Biochemist: The target is a type II toxin-antitoxin system RelE/ParE family toxin from Thalassolituus: MNGFRVSNAAMNDLRGVAACTERTWGGQQRRDYLRRIDETFHFLANNPSLGSHCDYIAADLRKYPCGSHVIYYELDATGIFVVRVLHREMDVSAEIG

The starting antibody Fv, numbered sequentially along its heavy (HC) and light (LC) chains, is: VH: QVQLLESGAVLARPGTSVKISCKASGFNFKRASLHWVKQRPGQGLEWIGGNRIALRTVMYDPKFQGRVTITADTSTSTVFMELSSLRSEDTAVYYCARKEFSALAYWGQGTLVTVSS VL: DIQMTQSPSSLSASVGDRVTITCKASQDISDYLSWYQQKPEKAPKSLIYYADNLQDGVPSRFSGSGSGTDYTLTISSLQPEDFATYYCLQSFSYPRTFGGGTKVEIK

Predicted complex (target, then binder):
Amino acid sequence: MNGFRVSNAAMNDLRGVAACTERTWGGQQRRDYLRRIDETFHFLANNPSLGSHCDYIAADLRKYPCGSHVIYYELDATGIFVVRVLHREMDVSAEIG
Amino acid sequence: QVQLLESGAVLARPGTSVKISCKASGFNFKRASLHWVKQRPGQGLEWIGGNRIALRTVMYDPKFQGRVTITADTSTSTVFMELSSLRSEDTAVYYCARKEFSALAYWGQGTLVTVSS
Amino acid sequence: DIQMTQSPSSLSASVGDRVTITCKASQDISDYLSWYQQKPEKAPKSLIYYADNLQDGVPSRFSGSGSGTDYTLTISSLQPEDFATYYCLQSFSYPRTFGGGTKVEIK
């Protein structure tokens, strides 16, 4: 059975994404972009090896792009664990570290 | 139900080897990461190594590198740990554990290995 | 290797007390910290993963906090079944390393 879980940190990231998107492009765009992110989580749960390894940041970590953001996640036997959702231009070492 | 069933207690002499097992059920074994943890009597927990089954990748603590071999048999959903050149300080309980997210979420009951002269 | 310094090594407390246990990492571990409870003659039990996520079935009186190098396990109101030894584990890098443990005893 393949599914996903979202860390508390990633939930806070998503709240920030939602606020920023709505502020910049309005409520319709916020709903559409969050739906795209959610669909990407389901996709990765079924295709977890598609993300690139980033063991250089943290053990067992993978990343996958989604729009202006990068989804950082880990694999496990039941699916994926979403660790962070960060803007692609952020310094990942400072944000995850 | 996730279960990790370890093999029975072992009494061994110094300088010999022991191989203990951890049979898994209740999850997708091939996608799992299974780890071994040592605990000497009255002491804390010490990580030995971990096996990412599908990736055929085993990581060891350098303190055990060269004396420990961790292997898996996907046909029986079993992970093994072999410890060679046994010393008295190897007397300990050895746990297998399944990683879930960032934690060792499920644990076997432990295997007591006693090394006596 | 990342060293985990856990404190205190032991403490005495009464039922109902608020208990805090700390782990300090020798470098930033980016919330890759988990907490475990172990009773005598038993395997460890996972309490918290990724610094502050409570494992299923763990009572809400347990909570995790912290970031960077400094992490804390809190038991808001100690219960009789909480007398045990507690460990942290960093999973940021290999080798994984445990803290030295904190034995929580009845006062």

Structural biologist: All structures and changes in binding here are predictions, not measurements.

Biochemist: Is the first trial, HC Asn28 to Asp with LC Arg96 to Lys, deleterious to binding?

Structural biologist: Yes, severely so in the prediction. HC Asn28 only grazes target Ala77, whereas LC Arg96 forms a salt bridge with target Asp60. Lysine keeps the charge but may lack the reach. The variant has no reliable pose, so that remains an inference.

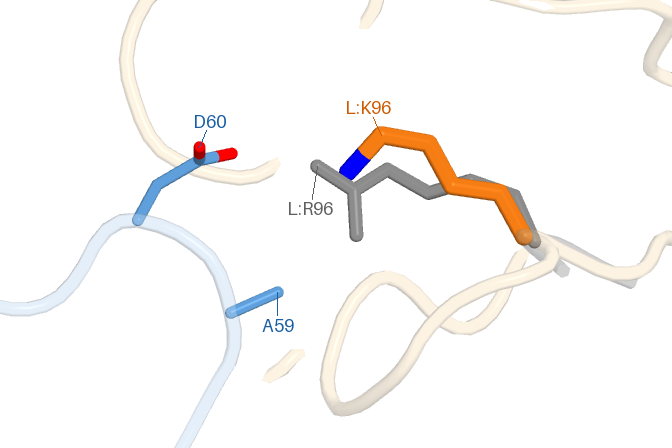
LC Arg96 to Lys near target Ala59 and Asp60, with the old side chain gray, the new one orange and target residues blue. The close-ups each come from a single predicted structure, whose polar contacts are dashed; the text follows the consensus of the predictions, so the two can differ.

Biochemist: Consider HC Asn28 to Leu with LC Tyr32 to Val. Does that raise, lower or preserve binding?

Structural biologist: It lowers predicted binding sharply. LC Tyr32 rests against target Ala58, which a short valine may not reach. The new contacts are uncertain, and the two replacements cannot be separated.

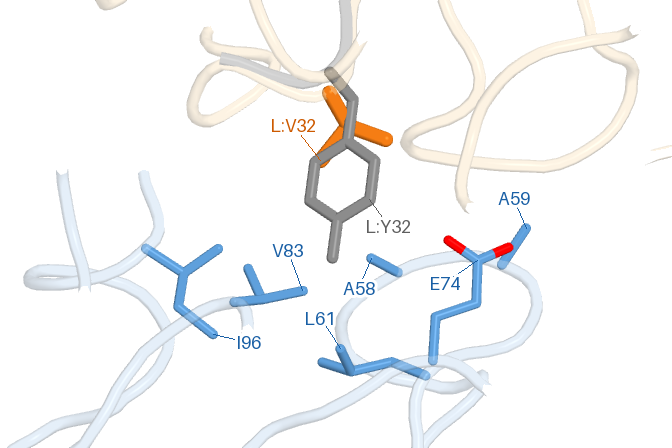
LC Tyr32 to Val near target Ala58, Ala59 and Leu61.

Biochemist: What would you expect from HC Phe101 to Ile?

Structural biologist: Weaker binding, likely. The phenyl ring lies against target Arg5, Asp76 and Phe81. The variant cannot be placed reliably, but a smaller, branched side chain probably covers that patch less well.

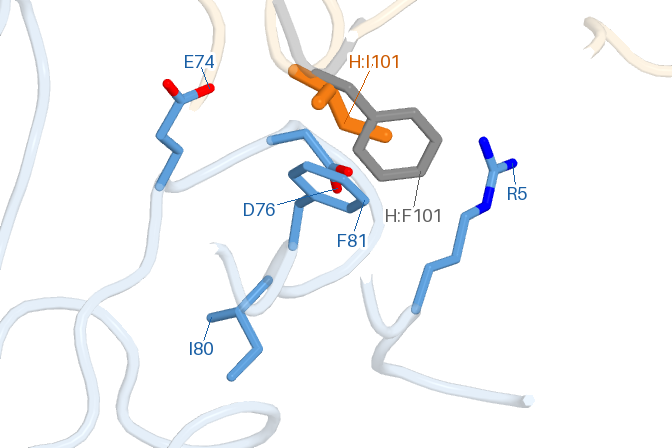
HC Phe101 to Ile near target Arg5, Asp76 and Phe81.

Biochemist: Is LC Tyr32 to His deleterious?

Structural biologist: Yes, predicted binding falls, with no dependable pose. Histidine is aromatic but smaller and more polar, which suggests that a ring alone is not enough against target Ala58.

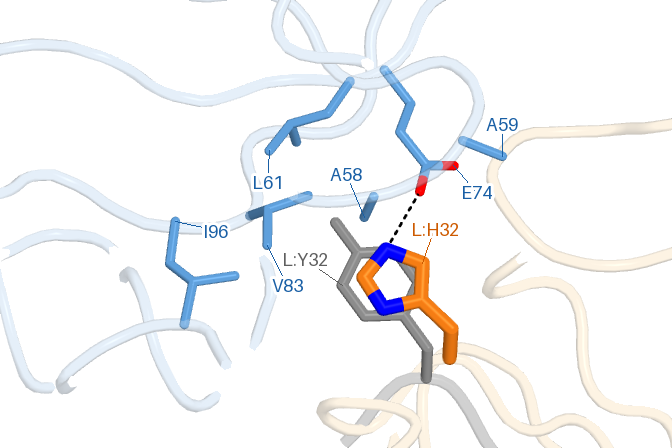
LC Tyr32 to His near target Ala58, Leu61 and Glu74.

Biochemist: Take LC Asp52 to Thr with LC Ser93 to Tyr. Does binding rise, fall or hold?

Structural biologist: It is predicted to fall steeply. LC Asp52 hydrogen-bonds to target Asn8 through both backbone and side chain, while LC Ser93 just brushes target Ala59. Threonine might disturb that pairing, or tyrosine might crowd the target loop; no trustworthy pose settles which.

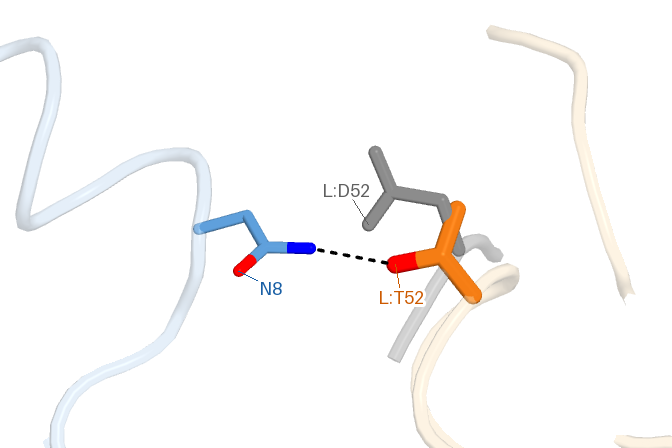
LC Asp52 to Thr beside target Asn8.

Biochemist: What should happen with HC Arg52 to Lys and LC Arg96 to Gly?

Structural biologist: Expect weaker binding. Both arginines form salt bridges with target Asp60. Glycine removes one charge and lysine shortens the other side chain, plausibly loosening that grip, though the new arrangement is unresolved.

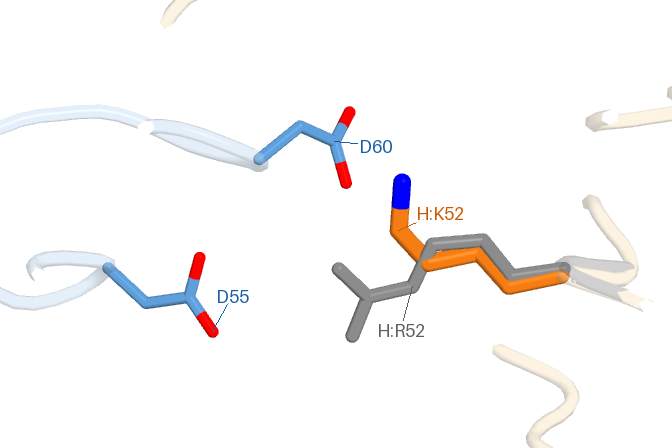
HC Arg52 to Lys, laid onto the earlier design's pose, near target Asp55 and Asp60.

Biochemist: Does HC Asn28 to Leu with HC Phe101 to Gln harm binding?

Structural biologist: Yes, according to the prediction. Glutamine may substitute poorly for the ring against target Arg5 and Phe81. However, the pose is uncertain, and the leucine near target Ala77 could contribute.

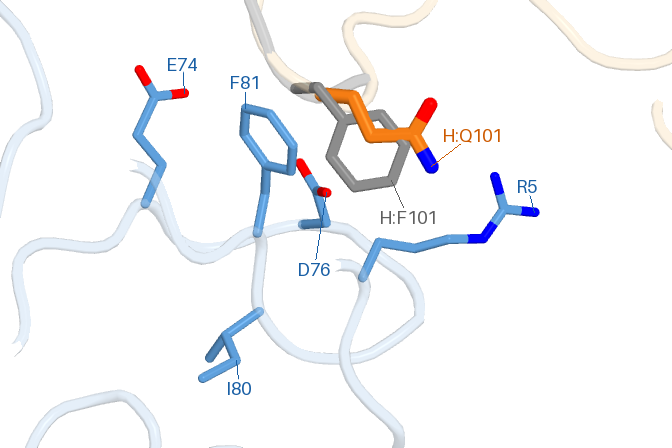
HC Phe101 to Gln near target Arg5, Asp76 and Phe81.

Biochemist: Consider HC Phe101 to Tyr with LC Asp52 to Glu. Which way does binding go?

Structural biologist: Far down, as modelled, so the starting design remains the running best. Both replacements look conservative, yet an added hydroxyl might fit badly near target Asp76, or a longer acid might misalign with target Asn8. Without a credible pose, neither can be singled out.

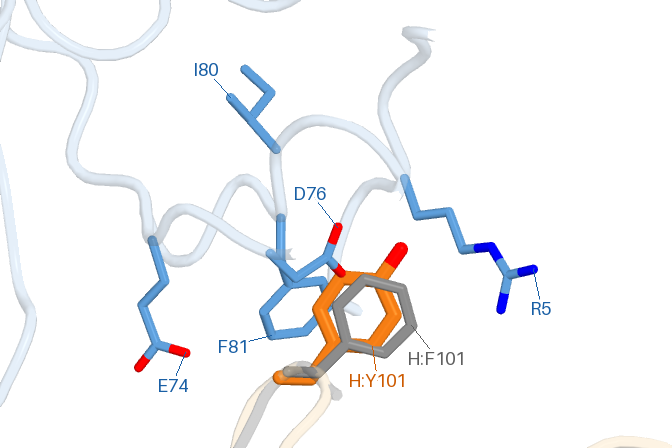
HC Phe101 to Tyr, laid onto the earlier design's pose, near target Arg5, Asp76 and Phe81.

Biochemist: What would you expect from HC Asn28 to Asp with HC Arg56 to Gly?

Structural biologist: Stronger binding, probably, and both replacements enter the running best. Their own contacts do not explain it: HC position 28 still grazes target Ala77, and HC position 56 has no steady partner before or after. Elsewhere, HC Leu55 gains packing against target His53, and the HC Ser102 backbone hydrogen-bonds to target Glu74. Tolerance of HC Asp28 here also points to LC Lys96 as the first trial's likelier problem.

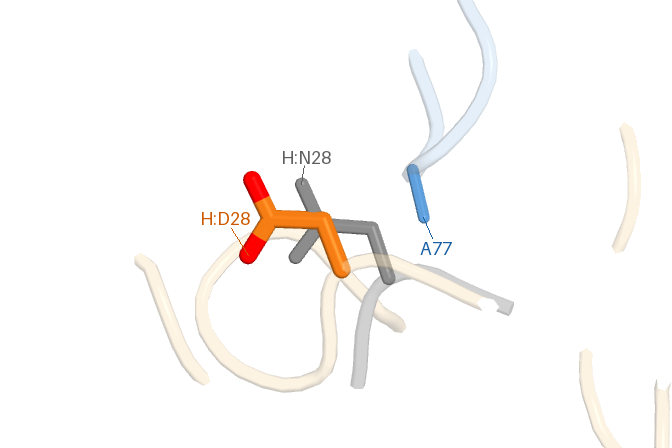
HC Asn28 to Asp beside target Ala77.

Biochemist: On this new background, is HC Phe101 to Ile deleterious?

Structural biologist: Yes, predicted binding drops again. Isoleucine still meets target Arg5 and Phe81 and keeps the backbone hydrogen bond to target Asp76, but no longer packs against that aspartate. HC Phe27 also loses its contact with target Ala77. This fits the idea of poorer coverage.

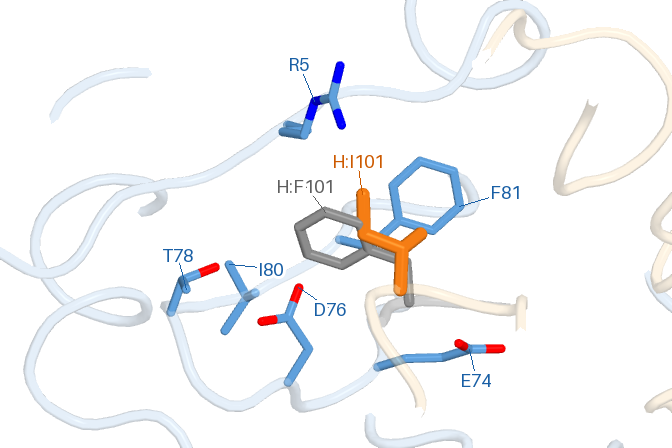
HC Phe101 to Ile near target Arg5, Asp76, Thr78 and Phe81.

Biochemist: Take HC Phe101 to Arg with LC Asp31 to Lys. Is binding raised, lowered or preserved?

Structural biologist: Raised, in the prediction, and both are carried forward. HC Arg101 keeps the backbone bond to target Asp76 and lies against target Phe81 and Arg5, despite the latter's like charge. LC Lys31 brushes target Ala9, where the aspartate had no steady contact.

HC Arg31 gains packing with target Ala77 and a hydrogen bond to the target Gly79 backbone. HC Glu100 now rests against target Asp76, perhaps making up for packing that HC position 101 gives up. Meanwhile, HC Leu55 loses its packing with target His53, and LC Tyr49 a hydrogen bond to target Arg5. Neither replacement can take sole credit.

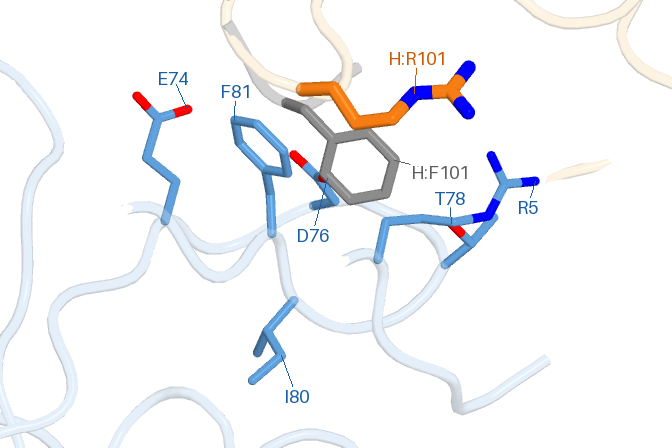
HC Phe101 to Arg near target Arg5, Asp76 and Phe81.

Biochemist: What should follow from LC Phe92 to Ile with LC Ser93 to Phe?

Structural biologist: Expect much weaker binding. LC Phe92 covers target Ala58 and pairs backbone to backbone with target Ala59. Removing its ring or adding bulk next door could upset that close fit, although no reliable pose shows how.

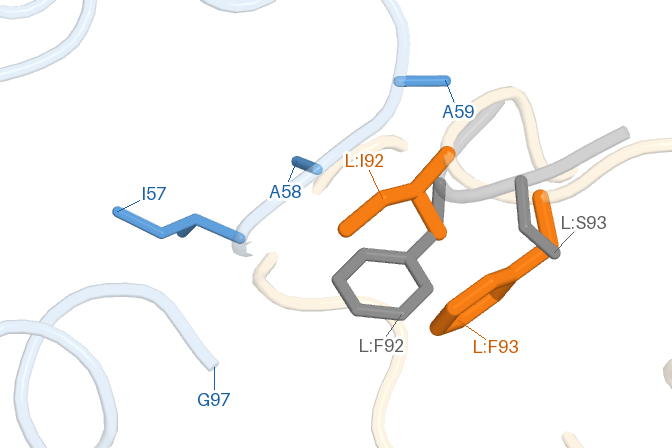
LC Phe92 to Ile and LC Ser93 to Phe, laid onto the earlier design's pose, near target Ile57, Ala58 and Ala59.

Biochemist: Is LC Tyr50 to Leu with LC Ser93 to Tyr deleterious?

Structural biologist: Yes, the predicted loss is large and the pose uncertain. LC Tyr50 spans target Ser7, Phe81 and Val83, so losing it could be costly, but so could extra bulk beside target Ala59.

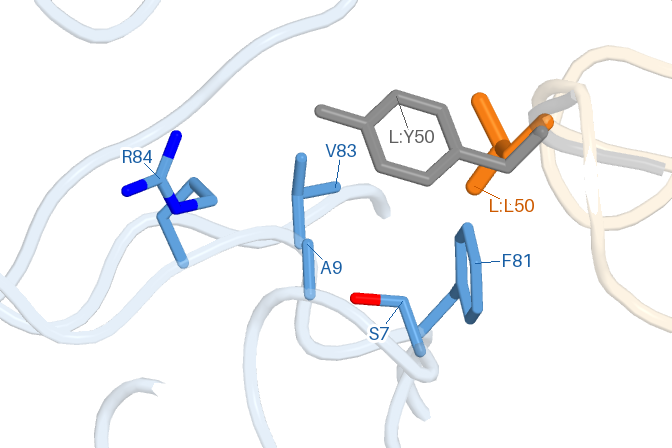
LC Tyr50 to Leu, laid onto the earlier design's pose, near target Ser7, Phe81 and Val83.

Biochemist: Consider LC Tyr50 to Leu alone. Does binding rise, fall or hold?

Structural biologist: Computed binding falls sharply, again without a settled pose, so this replacement is damaging by itself. Leucine is hydrophobic, but the surface around target Phe81 and Val83 seems to need tyrosine's broad, flat ring.

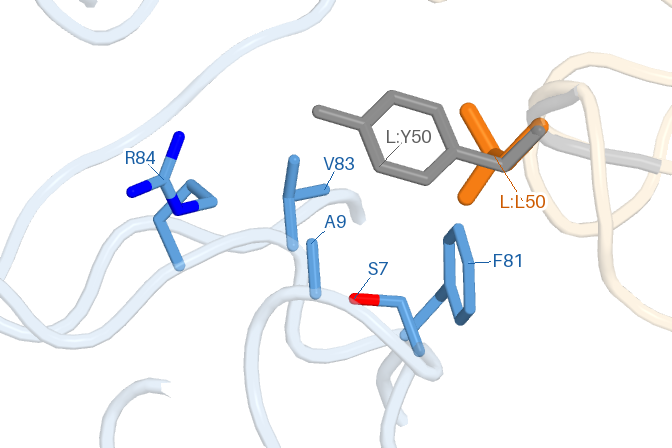
LC Tyr50 to Leu, laid onto the earlier design's pose, with target Ser7, Ala9, Phe81, Val83 and Arg84.

Biochemist: What would you expect from HC Leu55 to Gln?

Structural biologist: Expect much stronger binding; this becomes the running best. Leucine only skims target His53 and Arg62, and glutamine skims just the arginine. A polar side chain may suit that charged edge, but such light contact hardly explains the size of the gain.

Farther off, HC Lys99 gains a salt bridge with target Asp76 and a hydrogen bond to the target Leu75 backbone, and HC Arg31 settles against target Gly79. HC Glu100 loses a hydrogen bond to the target Ala77 backbone.

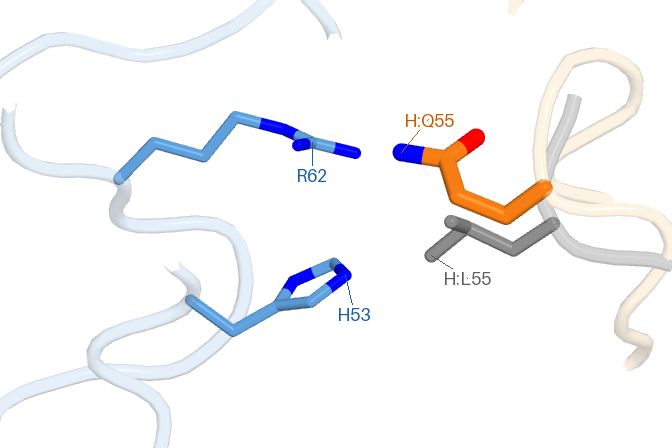
HC Leu55 to Gln near target His53 and Arg62.

Biochemist: Does HC Arg31 to Tyr with HC Ser102 to Gly harm binding?

Structural biologist: Yes, it is predicted to. HC Arg31 hydrogen-bonds to target Asn2 and the backbones of target Ala45, Asp76 and Gly79. Tyrosine lies against target Pro48, Leu75 and Ala77 but makes none of those bonds. HC Gly102 keeps the backbone bond to target Glu74 while losing serine's side-chain bond, and LC Phe92 loses contact with target Ile57. Packing apparently cannot replace this polar network.

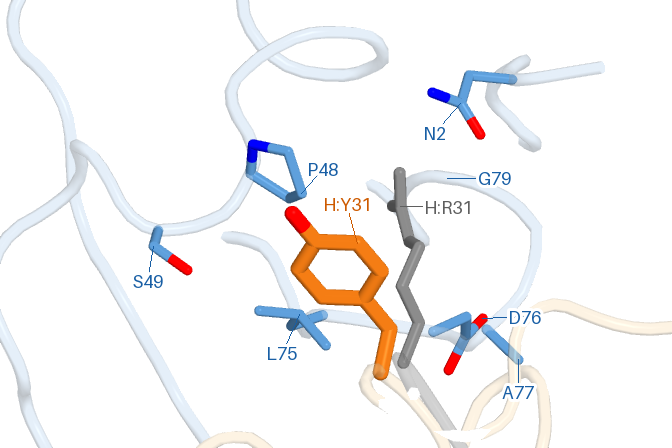
HC Arg31 to Tyr near target Asn2, Pro48, Leu75 and Ala77.

Biochemist: Consider LC Tyr32 to Asp. Does it raise, lower or preserve binding?

Structural biologist: It greatly lowers predicted binding and leaves no reliable pose. Aspartate removes the ring from target Ala58 and probably puts a charge on a largely nonpolar patch. That would fit histidine's smaller penalty on the earlier background.

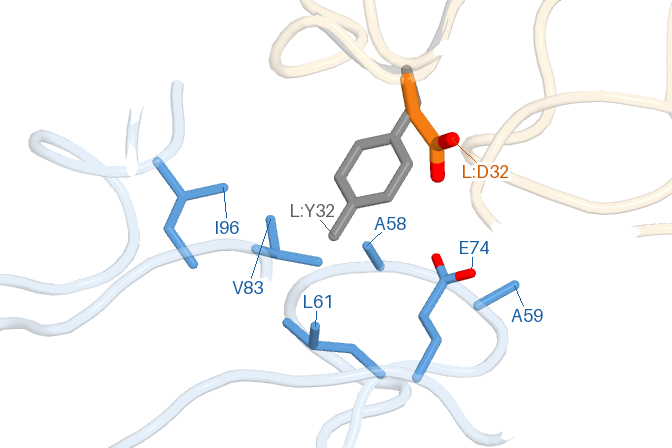
LC Tyr32 to Asp, laid onto the earlier design's pose, near target Ala58, Leu61 and Glu74.

Biochemist: Which design is best overall?

Structural biologist: The one carrying HC Asp28, Gln55, Gly56 and Arg101 with LC Lys31. Its interface is confidently modelled, and it is predicted to bind far better than the start: VH: QVQLLESGAVLARPGTSVKISCKASGFDFKRASLHWVKQRPGQGLEWIGGNRIAQGTVMYDPKFQGRVTITADTSTSTVFMELSSLRSEDTAVYYCARKERSALAYWGQGTLVTVSS VL: DIQMTQSPSSLSASVGDRVTITCKASQDISKYLSWYQQKPEKAPKSLIYYADNLQDGVPSRFSGSGSGTDYTLTISSLQPEDFATYYCLQSFSYPRTFGGGTKVEIK

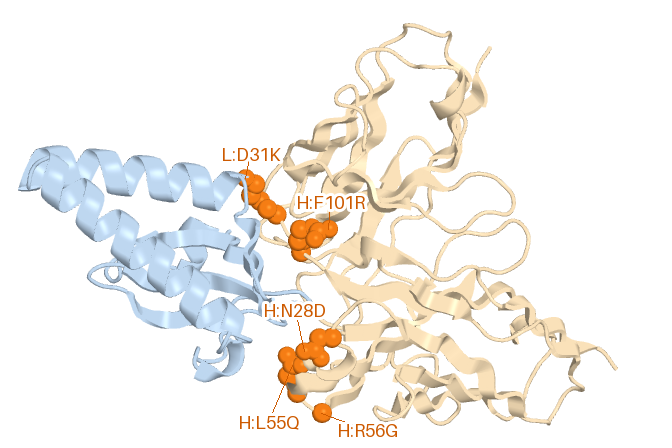
The final complex, with the target pale blue, the binder pale orange and side chains that differ from the start as orange spheres.

Biochemist: What does this target want from a binder?

Structural biologist: The predictions favor tyrosines at LC positions 32 and 50, against target Ala58 and the patch around target Phe81 and Val83. They also favor glutamine over leucine at HC position 55, near target Arg62. Single replacements support all three.

Paired replacements more tentatively favor HC Arg52 and LC Arg96 around target Asp60, LC Asp52 at target Asn8, and LC Phe92 along target Ala58 and Ala59. Around target Glu74 to Gly79, the models favor hydrogen-bond donors and positive charge, supplied by HC Arg31, Lys99 and Ser102. HC position 101 appears to suit phenylalanine or arginine, both large and flat-ended.

The predictions argue against shrinking the contacting aromatics, trading the bonding arginines even for lysine, and possibly adding bulk at LC position 93.